# A nanobody against a DUF306 protein, residue by residue

A glutamate sits on a strand just beyond a pair of aspartates, completing an acidic patch on our target, a DUF306 domain-containing protein from Myxococcia. The binder is a 117-residue nanobody. Every structure and every verdict on binding here comes from a prediction, and nothing is measured.

Target sequence: MNQVTLEDTYWALLELNGKAITVSVNDKAPFLELSSKKASAFGFGGCNRFFGTYEATARSLSFGAMGATRMACPEGMGQEQELFTVLATTTRYEIHGSKLLLFADDEPLARFEARTKPE

Starting nanobody: DVQLVESGGGVVQPGGSLRLSCVASGYDGPITFAGWYRQAPGKEREKVAHIILSGRTRYADSAKGRFTISRDESKNTVYLQMNSLRPEDTAAYYCRAKLYGLAPHYWGQGTLVTVSS

Here is the predicted structure of the unmutated complex.
């Protein structure tokens, strides 16, 4: 049995701002991971990989400076930017089973699910 | 240094209005989250309102219809317009902000609002 923790978990994105995300055919789903070893955040926004810093406590979560690769994609750029905005806006989190919820105070921003990393 | 500085508090009669301001000094980027919170003597701090980068707002039930949170991006300033003030609105009011690219949460020192006849 493995407990799901905020850090060192592969968090697949399910929803942004109350709407289920869309993933184009044959595309990799967006995800977020927080490395406890490096105190760094990284993931995939649907087009670009991103990376940056974070601070977390038992209930709070905030992201610092974030960088990304500079690919242009025919679809999904708006959703990717929405994810980056959500991360920059996040002030706290909750974990419920295998789900990660991000919030600005009492306002839900995003929902993720813990998954095994794809090949 | 980055600081949040509140102003606009004071003493007003019931039914009066005040506009609180919170300035993010020492910072040029966007405010991604800003909220107003208040604490009355002997009570826990409570949320009043927040605004996020997209412009969405959310209010505590006690503030709905009377208070309006807004921001002026050109001045890095967040406002709380408080109308129809009641004695139970008496509290210290605090600004909280998350600033783009900076991980810490910032709090102001507070501004006092007193509503009494």
């Amino acid at each position: 049995m493995n407990q799901v923790t905020l850090e060192d978990t592969y968090w697949a994105l399910l929803e942004l701002n109350g709407k289920a995300i869309t993933v184009s055919v044959n595309d990799k789903a967006p995800f977020l991971e927080l490395s406890s070893k490096k105190a760094s955040a990284f993931g995939f926004g649907g087009c670009n990989r991103f990376f940056g810093t974070y601070e977390a406590t038992a209930r709070s979560l905030s992201f610092g400076a974030m960088g990304a690769t500079r690919m242009a994609c025919p679809e999904g750029m708006g959703q990717e930017q929405e994810l980056f905005t959500v991360l920059a806006t996040t002030t706290r989190y909750e974990i419920h089973g295998s789900k990660l919820l991000l919030f600005a105070d009492d306002e839900p921003l995003a929902r993720f699910e813990a998954r095994t990393k794809p090949e | 240094d980055v600081q949040l500085v509140e102003s606009g508090g004071g003493v007003v009669q019931p039914g009066g209005s005040l506009r609180l301001s919170c300035v993010a000094s020492g910072y040029d980027g966007p405010i991604t989250f800003a909220g107003w919170y208040r604490q009355a003597p002997g009570k826990e701090r409570e949320k009043v309102a927040h605004i996020i980068l997209s412009g969405r707002t959310r209010y505590a039930d006690s503030a709905k219809g009377r208070f309006t949170i807004s921001r002026d991006e050109s001045k890095n300033t967040v406002y709380l317009q408080m109308n129809s003030l009641r004695p139970e609105d008496t509290a210290a009011y605090y600004c909280r902000a998350k600033l783009y690219g900076l991980a810490p949460h910032y709090w102001g020192q507070g501004t006092l609002v007193t509503v009494s006849s």

Numbering is sequential along each chain, with no antibody scheme. The nanobody's CDR2 and framework meet the acidic patch (target Asp105, Asp106 and Glu107), CDR1 reaches a helix, and CDR3 lies along a strand. Each variant is built on the current lead, initially the starting nanobody, and compared with it. Replacements are always in the nanobody.

## Contacts across the three loops

What happens with arginine 58 to phenylalanine in CDR2, plus glycine 101 to phenylalanine in CDR3?

Result: The predicted effect is strongly negative. In the lead, Arg58 hydrogen-bonds to the target's Asp106 backbone and rests against Glu107, while Gly101 bonds backbone to backbone with target Ala65. The variant cannot be placed reliably, and neither replacement can be singled out.

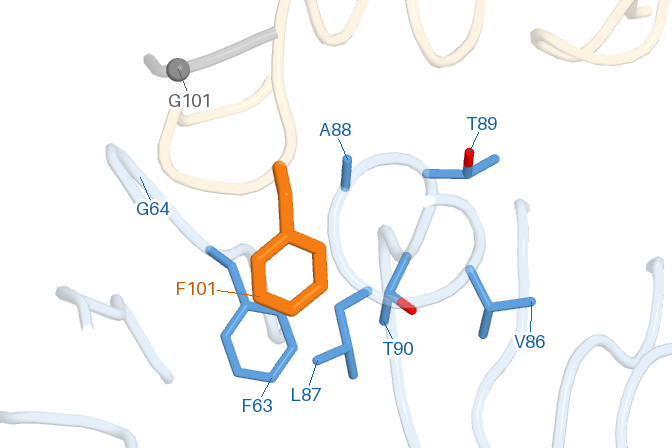
Glycine 101 to phenylalanine, overlaid on the lead's pose near target Phe63, Gly64 and Ala88, with the old side chain gray, the new one orange and target residues blue. Each close-up shows one of several predicted models, with close polar atoms joined by dashes; the text follows the consensus of the predictions, so the two can differ.

How about threonine 32 to tyrosine in CDR1, with arginine 96 to alanine in CDR3?

Result: This variant scores far below the lead. Thr32 hydrogen-bonds to the backbone of target Ala88 and nestles against the helix, whereas Arg96 only grazes target Thr91. Tyrosine may be too bulky, but with paired replacements and an uncertain pose, that is a guess.

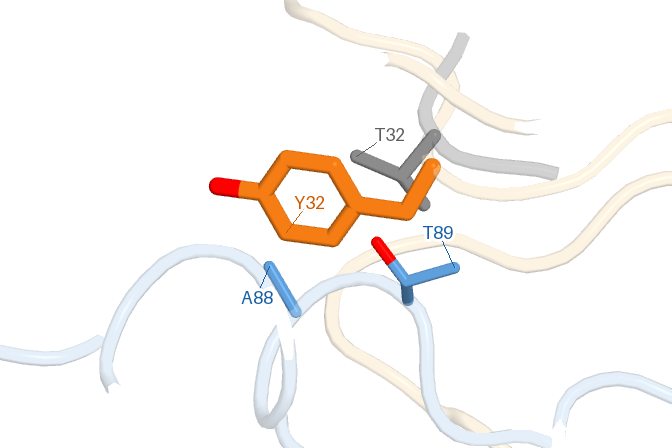
Threonine 32 to tyrosine, overlaid on the lead's pose beside target Ala88 and Thr89.

What does phenylalanine 33 to valine in CDR1 do alongside glycine 101 to arginine?

Result: The nanobody is predicted to bind much more weakly. Phe33 covers target Thr91, Ala104 and Asp105, a surface valine may be too short to span. No dependable pose emerges, and this variant cannot separate the two replacements.

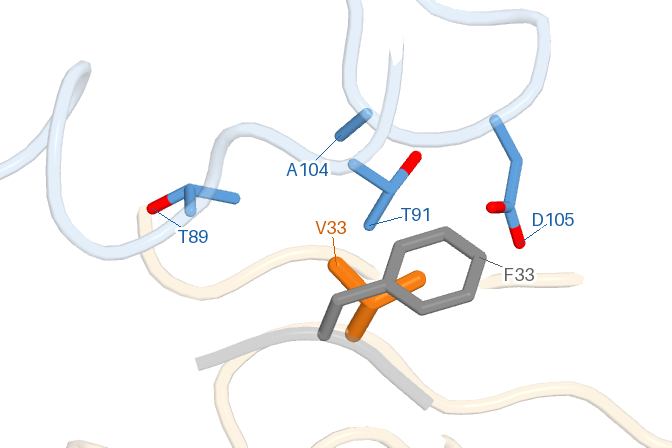
Phenylalanine 33 to valine, near target Thr91, Ala104 and Asp105.

And glycine 101 to leucine alone?

Result: It scores far below the lead. The backbone bond to target Ala65 gives way to faint contact with Gly64, Ala65 and Met66, and framework Tyr37 stops pressing against target Asp105. Losing that backbone pairing plausibly accounts for the drop.

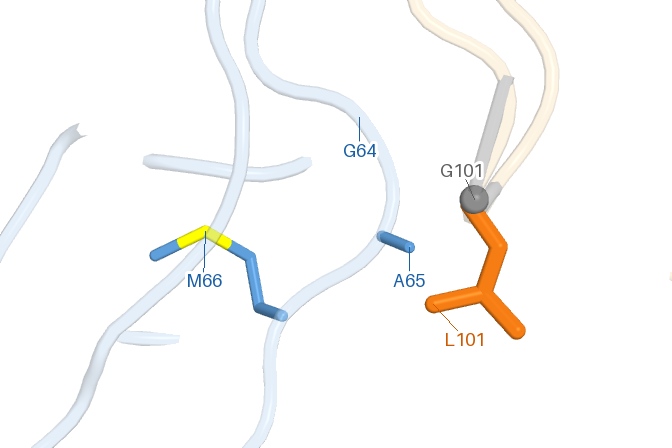
Glycine 101 to leucine, beside target Gly64, Ala65 and Met66.

## CDR2 and the rim of the site

How does arginine 58 to tyrosine fare?

Result: The predicted effect is large and negative. Tyrosine leans on target Asp106 but loses arginine's backbone hydrogen bond and its contact with Glu107. Nanobody Arg96 gains a salt bridge to target Asp105, while Tyr37 and His105 lose packing. A neutral ring seems a poor partner for this acidic surface.

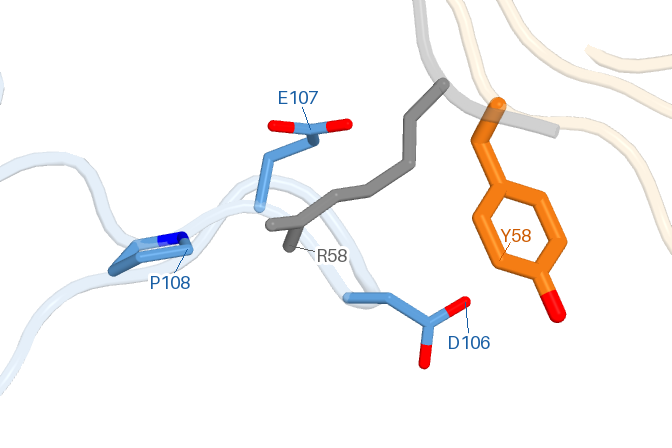
Arginine 58 to tyrosine, by target Asp106, Glu107 and Pro108.

What about serine 54 to threonine, also in CDR2?

Result: Predicted binding is essentially unchanged. Serine has no lasting contact, and the slightly larger threonine merely brushes target Thr85. The starting nanobody remains the lead.

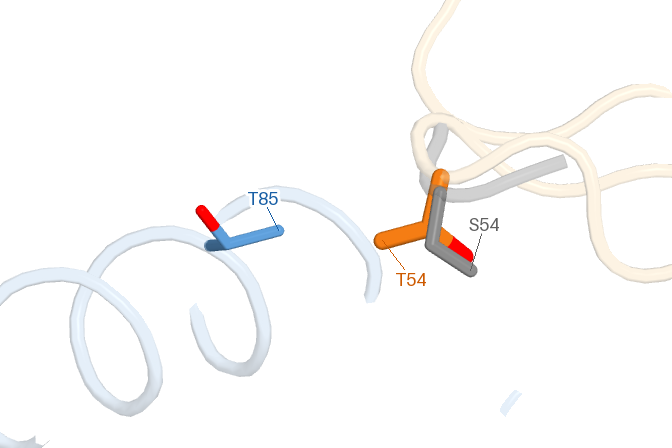
Serine 54 to threonine, near target Thr85.

What if serine 54 to threonine comes with tyrosine 100 to leucine in CDR3?

Result: This variant is predicted to bind more tightly, and it becomes the current lead with both replacements. Thr54 again skims target Thr85. Since it makes little difference alone, Leu100 is the likely contributor. Yet leucine touches target Ala88 more lightly than tyrosine does, so the contacts do not explain the gain.

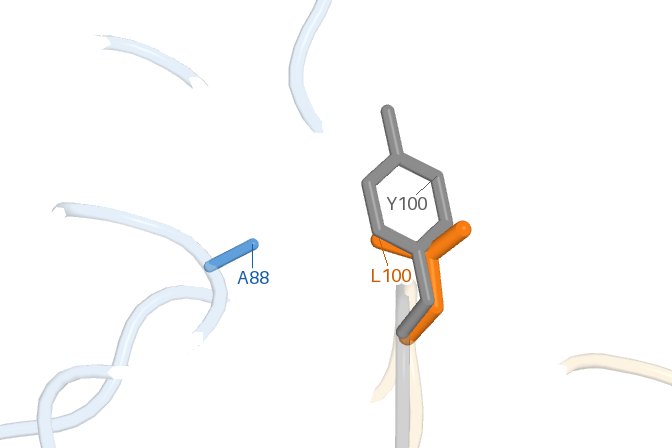
Tyrosine 100 to leucine, next to target Ala88.

Does aspartate 28 to threonine in CDR1 matter?

Result: The variant scores level with the lead and is not kept. Neither residue makes sustained contact with the target, which probably explains why removing the charge does so little.

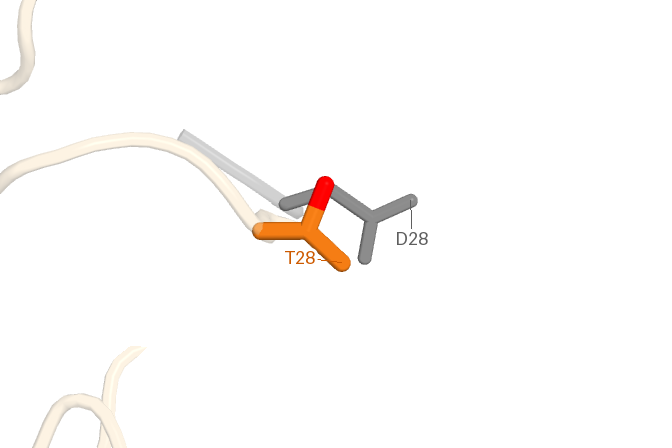
Aspartate 28 to threonine, with no target residue close enough to draw.

What follows from threonine 54 to aspartate and arginine 56 to lysine, both in CDR2?

Result: Predicted binding is much weaker. Lys56 keeps the salt bridge to target Glu107 but loses arginine's hydrogen bond to Asn17, and Asp54 falls out of contact. Nanobody Arg58 trades its backbone bond and Glu107 packing for salt bridges to target Asp106 and Glu107. Arginine's branched tip may be needed at 56, or the added acid may be unwelcome near an acidic patch.

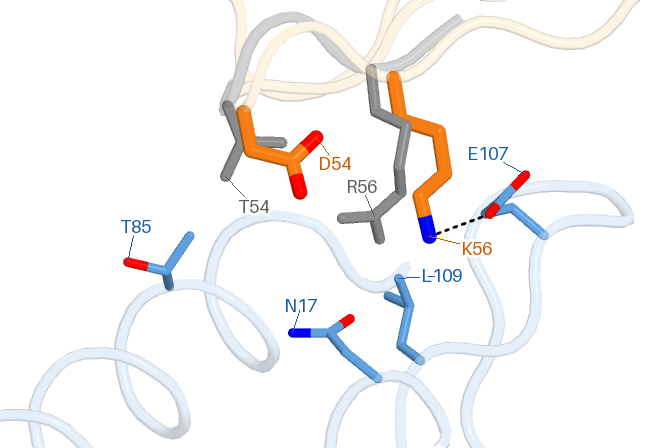
Arginine 56 to lysine and threonine 54 to aspartate, with target Asn17, Thr85 and Glu107.

## The strand and the acidic patch

What is the effect of lysine 98 to isoleucine in CDR3?

Result: The variant falls far below the lead. Lys98 lies against target Ser62 and hydrogen-bonds to the Phe63 backbone. Isoleucine's shorter, nonpolar side chain cannot donate such a bond, which may be why the model finds no convincing placement.

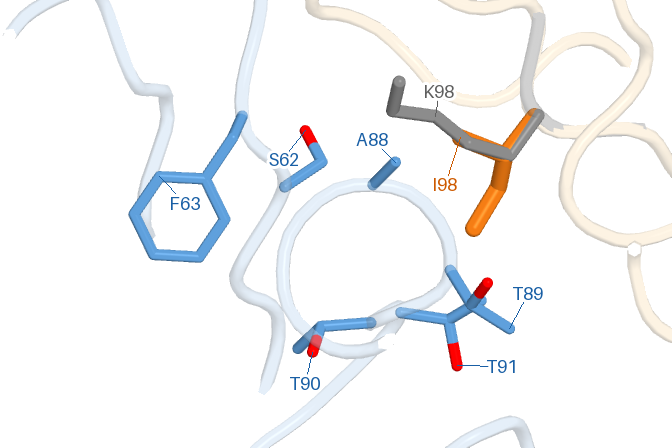
Lysine 98 to isoleucine, overlaid on the lead's pose near target Ser62 and Phe63.

How does arginine 58 to lysine compare?

Result: The predicted effect is neutral, and the lead stays. Lysine keeps the backbone bond and packing at target Asp106, and swaps the Glu107 contact for a salt bridge to Asp106. Set beside tyrosine, this suggests that a flexible, positive side chain suits position 58.

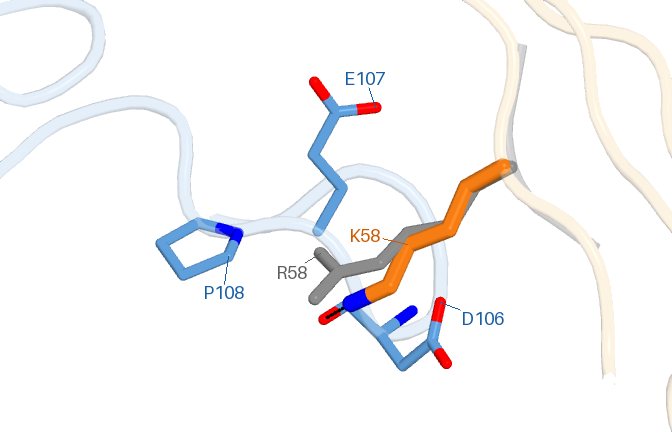
Arginine 58 to lysine, by target Asp106 and Glu107.

What about histidine 50 to tyrosine in CDR2?

Result: This one is predicted to bind far more weakly. Like histidine, tyrosine hydrogen-bonds to target Glu107, and it adds a bond to that residue's backbone and packing against Asp105 and Glu107. However, nanobody Arg56 loses target Asn17, and Arg58 exchanges its Glu107 packing for a salt bridge. The larger ring may unsettle its neighbours at a cost that outweighs its new contacts.

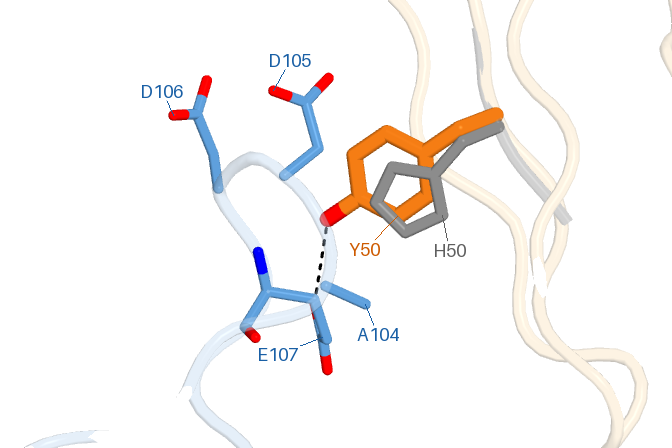
Histidine 50 to tyrosine, near target Asp105, Asp106 and Glu107.

And histidine 105 to leucine in CDR3?

Result: The variant scores above the lead and takes its place. Both side chains sit against target Ser62 and Thr91, so the partners are unchanged. Leucine may fit their carbon atoms better, or be easier to bury than a polar ring.

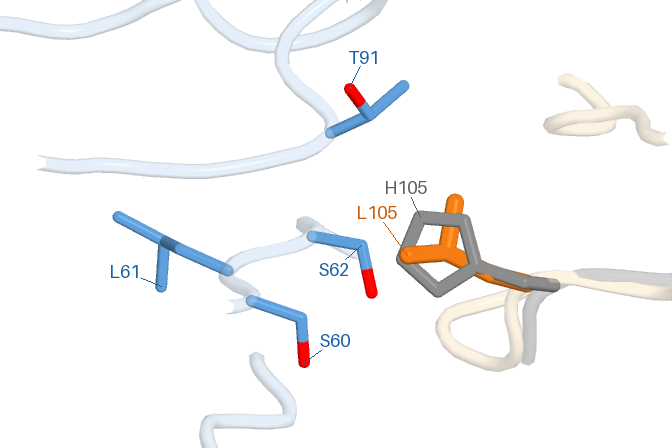
Histidine 105 to leucine, against target Ser62 and Thr91.

What does arginine 58 to lysine do with Leu105 in place?

Result: Again, predicted binding hardly moves. Lysine retains the backbone bond to target Asp106 and adds a salt bridge there, while giving up Glu107. The lead keeps arginine.

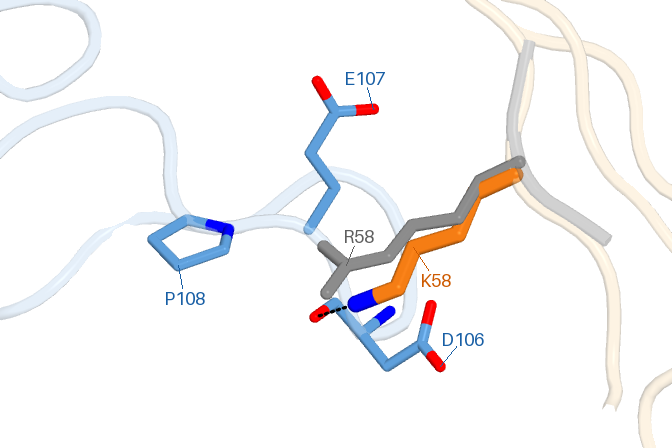
Arginine 58 to lysine in the Leu105 design, by target Asp106 and Glu107.

## Along the helix and the strand's edge

How do isoleucine 52 to lysine in CDR2 and proline 104 to methionine in CDR3 fare together?

Result: Their predicted effect is sharply negative. Position 52 leaves target Thr89 for Ala104 and a salt bridge with Glu107. Met104 only skims target Glu55 and Ser62, where proline sits firmly against Glu55. Nanobody Arg56 also loses its bond to Asn17, and Arg58 its packing against Asp106. Crowding around Glu107 or a looser CDR3 could be responsible.

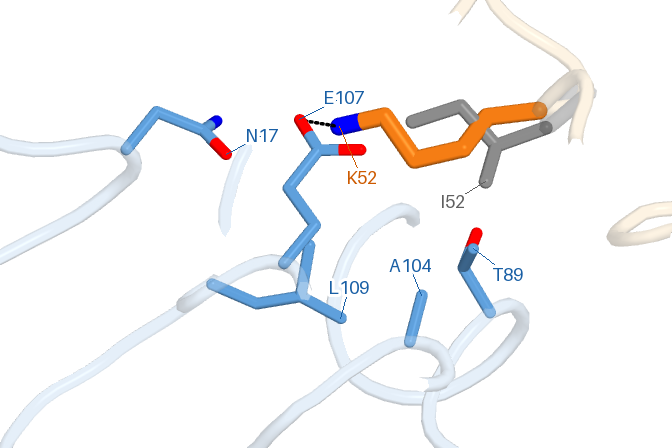
Isoleucine 52 to lysine, among target Asn17, Thr89, Ala104 and Glu107.

What does glycine 101 to arginine do by itself?

Result: It scores about the same as the lead and is not kept. Unlike leucine, arginine preserves the backbone bond to target Ala65, suggesting that this bond matters more than side-chain size. It also casts suspicion on Val33 in the earlier pairing, although the lead has changed since then.

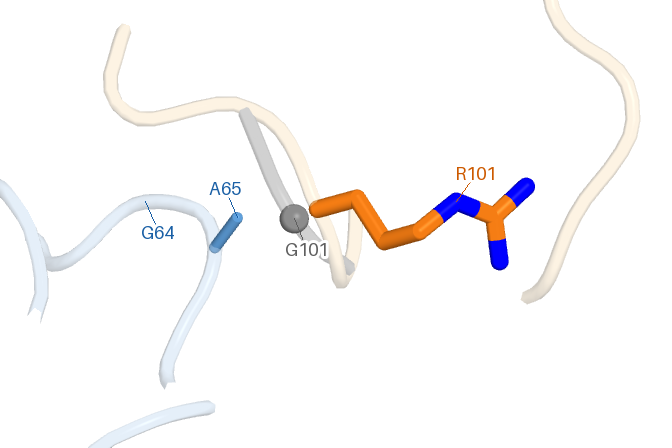
Glycine 101 to arginine, beside target Gly64 and Ala65.

What about leucine 53 to isoleucine in CDR2?

Result: The predicted effect is negligible, so leucine stays. Both isomers make only glancing contact with target Thr85 and Thr89, apparently too little for their shapes to matter.

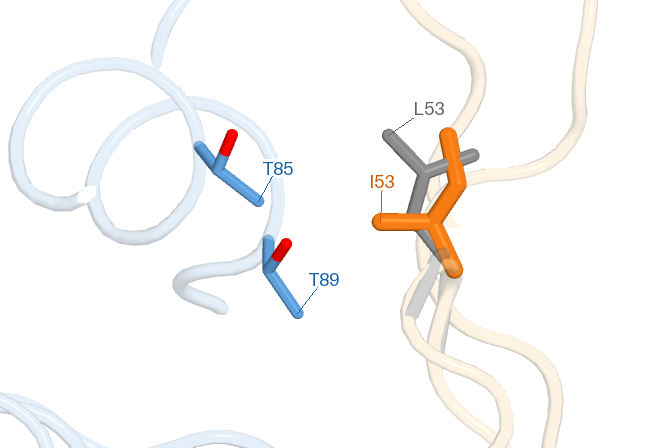
Leucine 53 to isoleucine, near target Thr85 and Thr89.

## What this target wants

The best design carries serine 54 to threonine, tyrosine 100 to leucine and histidine 105 to leucine. It is predicted to bind far more tightly than the starting nanobody, in a confidently modelled complex.

Final nanobody: DVQLVESGGGVVQPGGSLRLSCVASGYDGPITFAGWYRQAPGKEREKVAHIILTGRTRYADSAKGRFTISRDESKNTVYLQMNSLRPEDTAAYYCRAKLLGLAPLYWGQGTLVTVSS

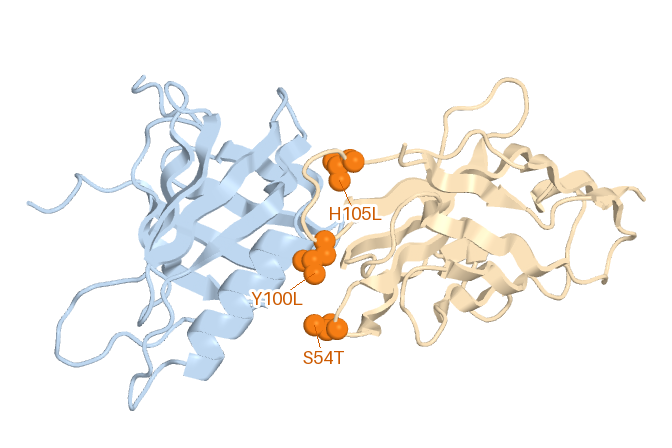
The final complex, with the target pale blue, the nanobody pale orange and side chains that differ from the start as orange spheres.

At the acidic patch, the predictions favor keeping the nanobody's existing network: Tyr37 and Lys47 by the aspartates, His50 on Glu107, Arg56 linking Glu107 to Asn17, and arginine or lysine at 58. Tyrosine at 50 or 58 is one to avoid, and extra salt bridges do not guarantee a better score.

Along the strand, they favor a hydrogen-bond donor such as Lys98 for the target's Phe63 backbone, and a residue at 101 that preserves the pairing with Ala65, as glycine and arginine do and leucine does not. Nanobody Ala103 adds a backbone bond to target Ser62.

Small, polar Thr32, aromatic Phe33 and nonpolar Ile52 and Pro104 supply packing and look worth keeping, though each is replaced only as part of a pair. The predicted gains come with leucine in place of a ring in CDR3: at 105, against target Ser62 and Thr91, and probably at 100, beside target Ala88.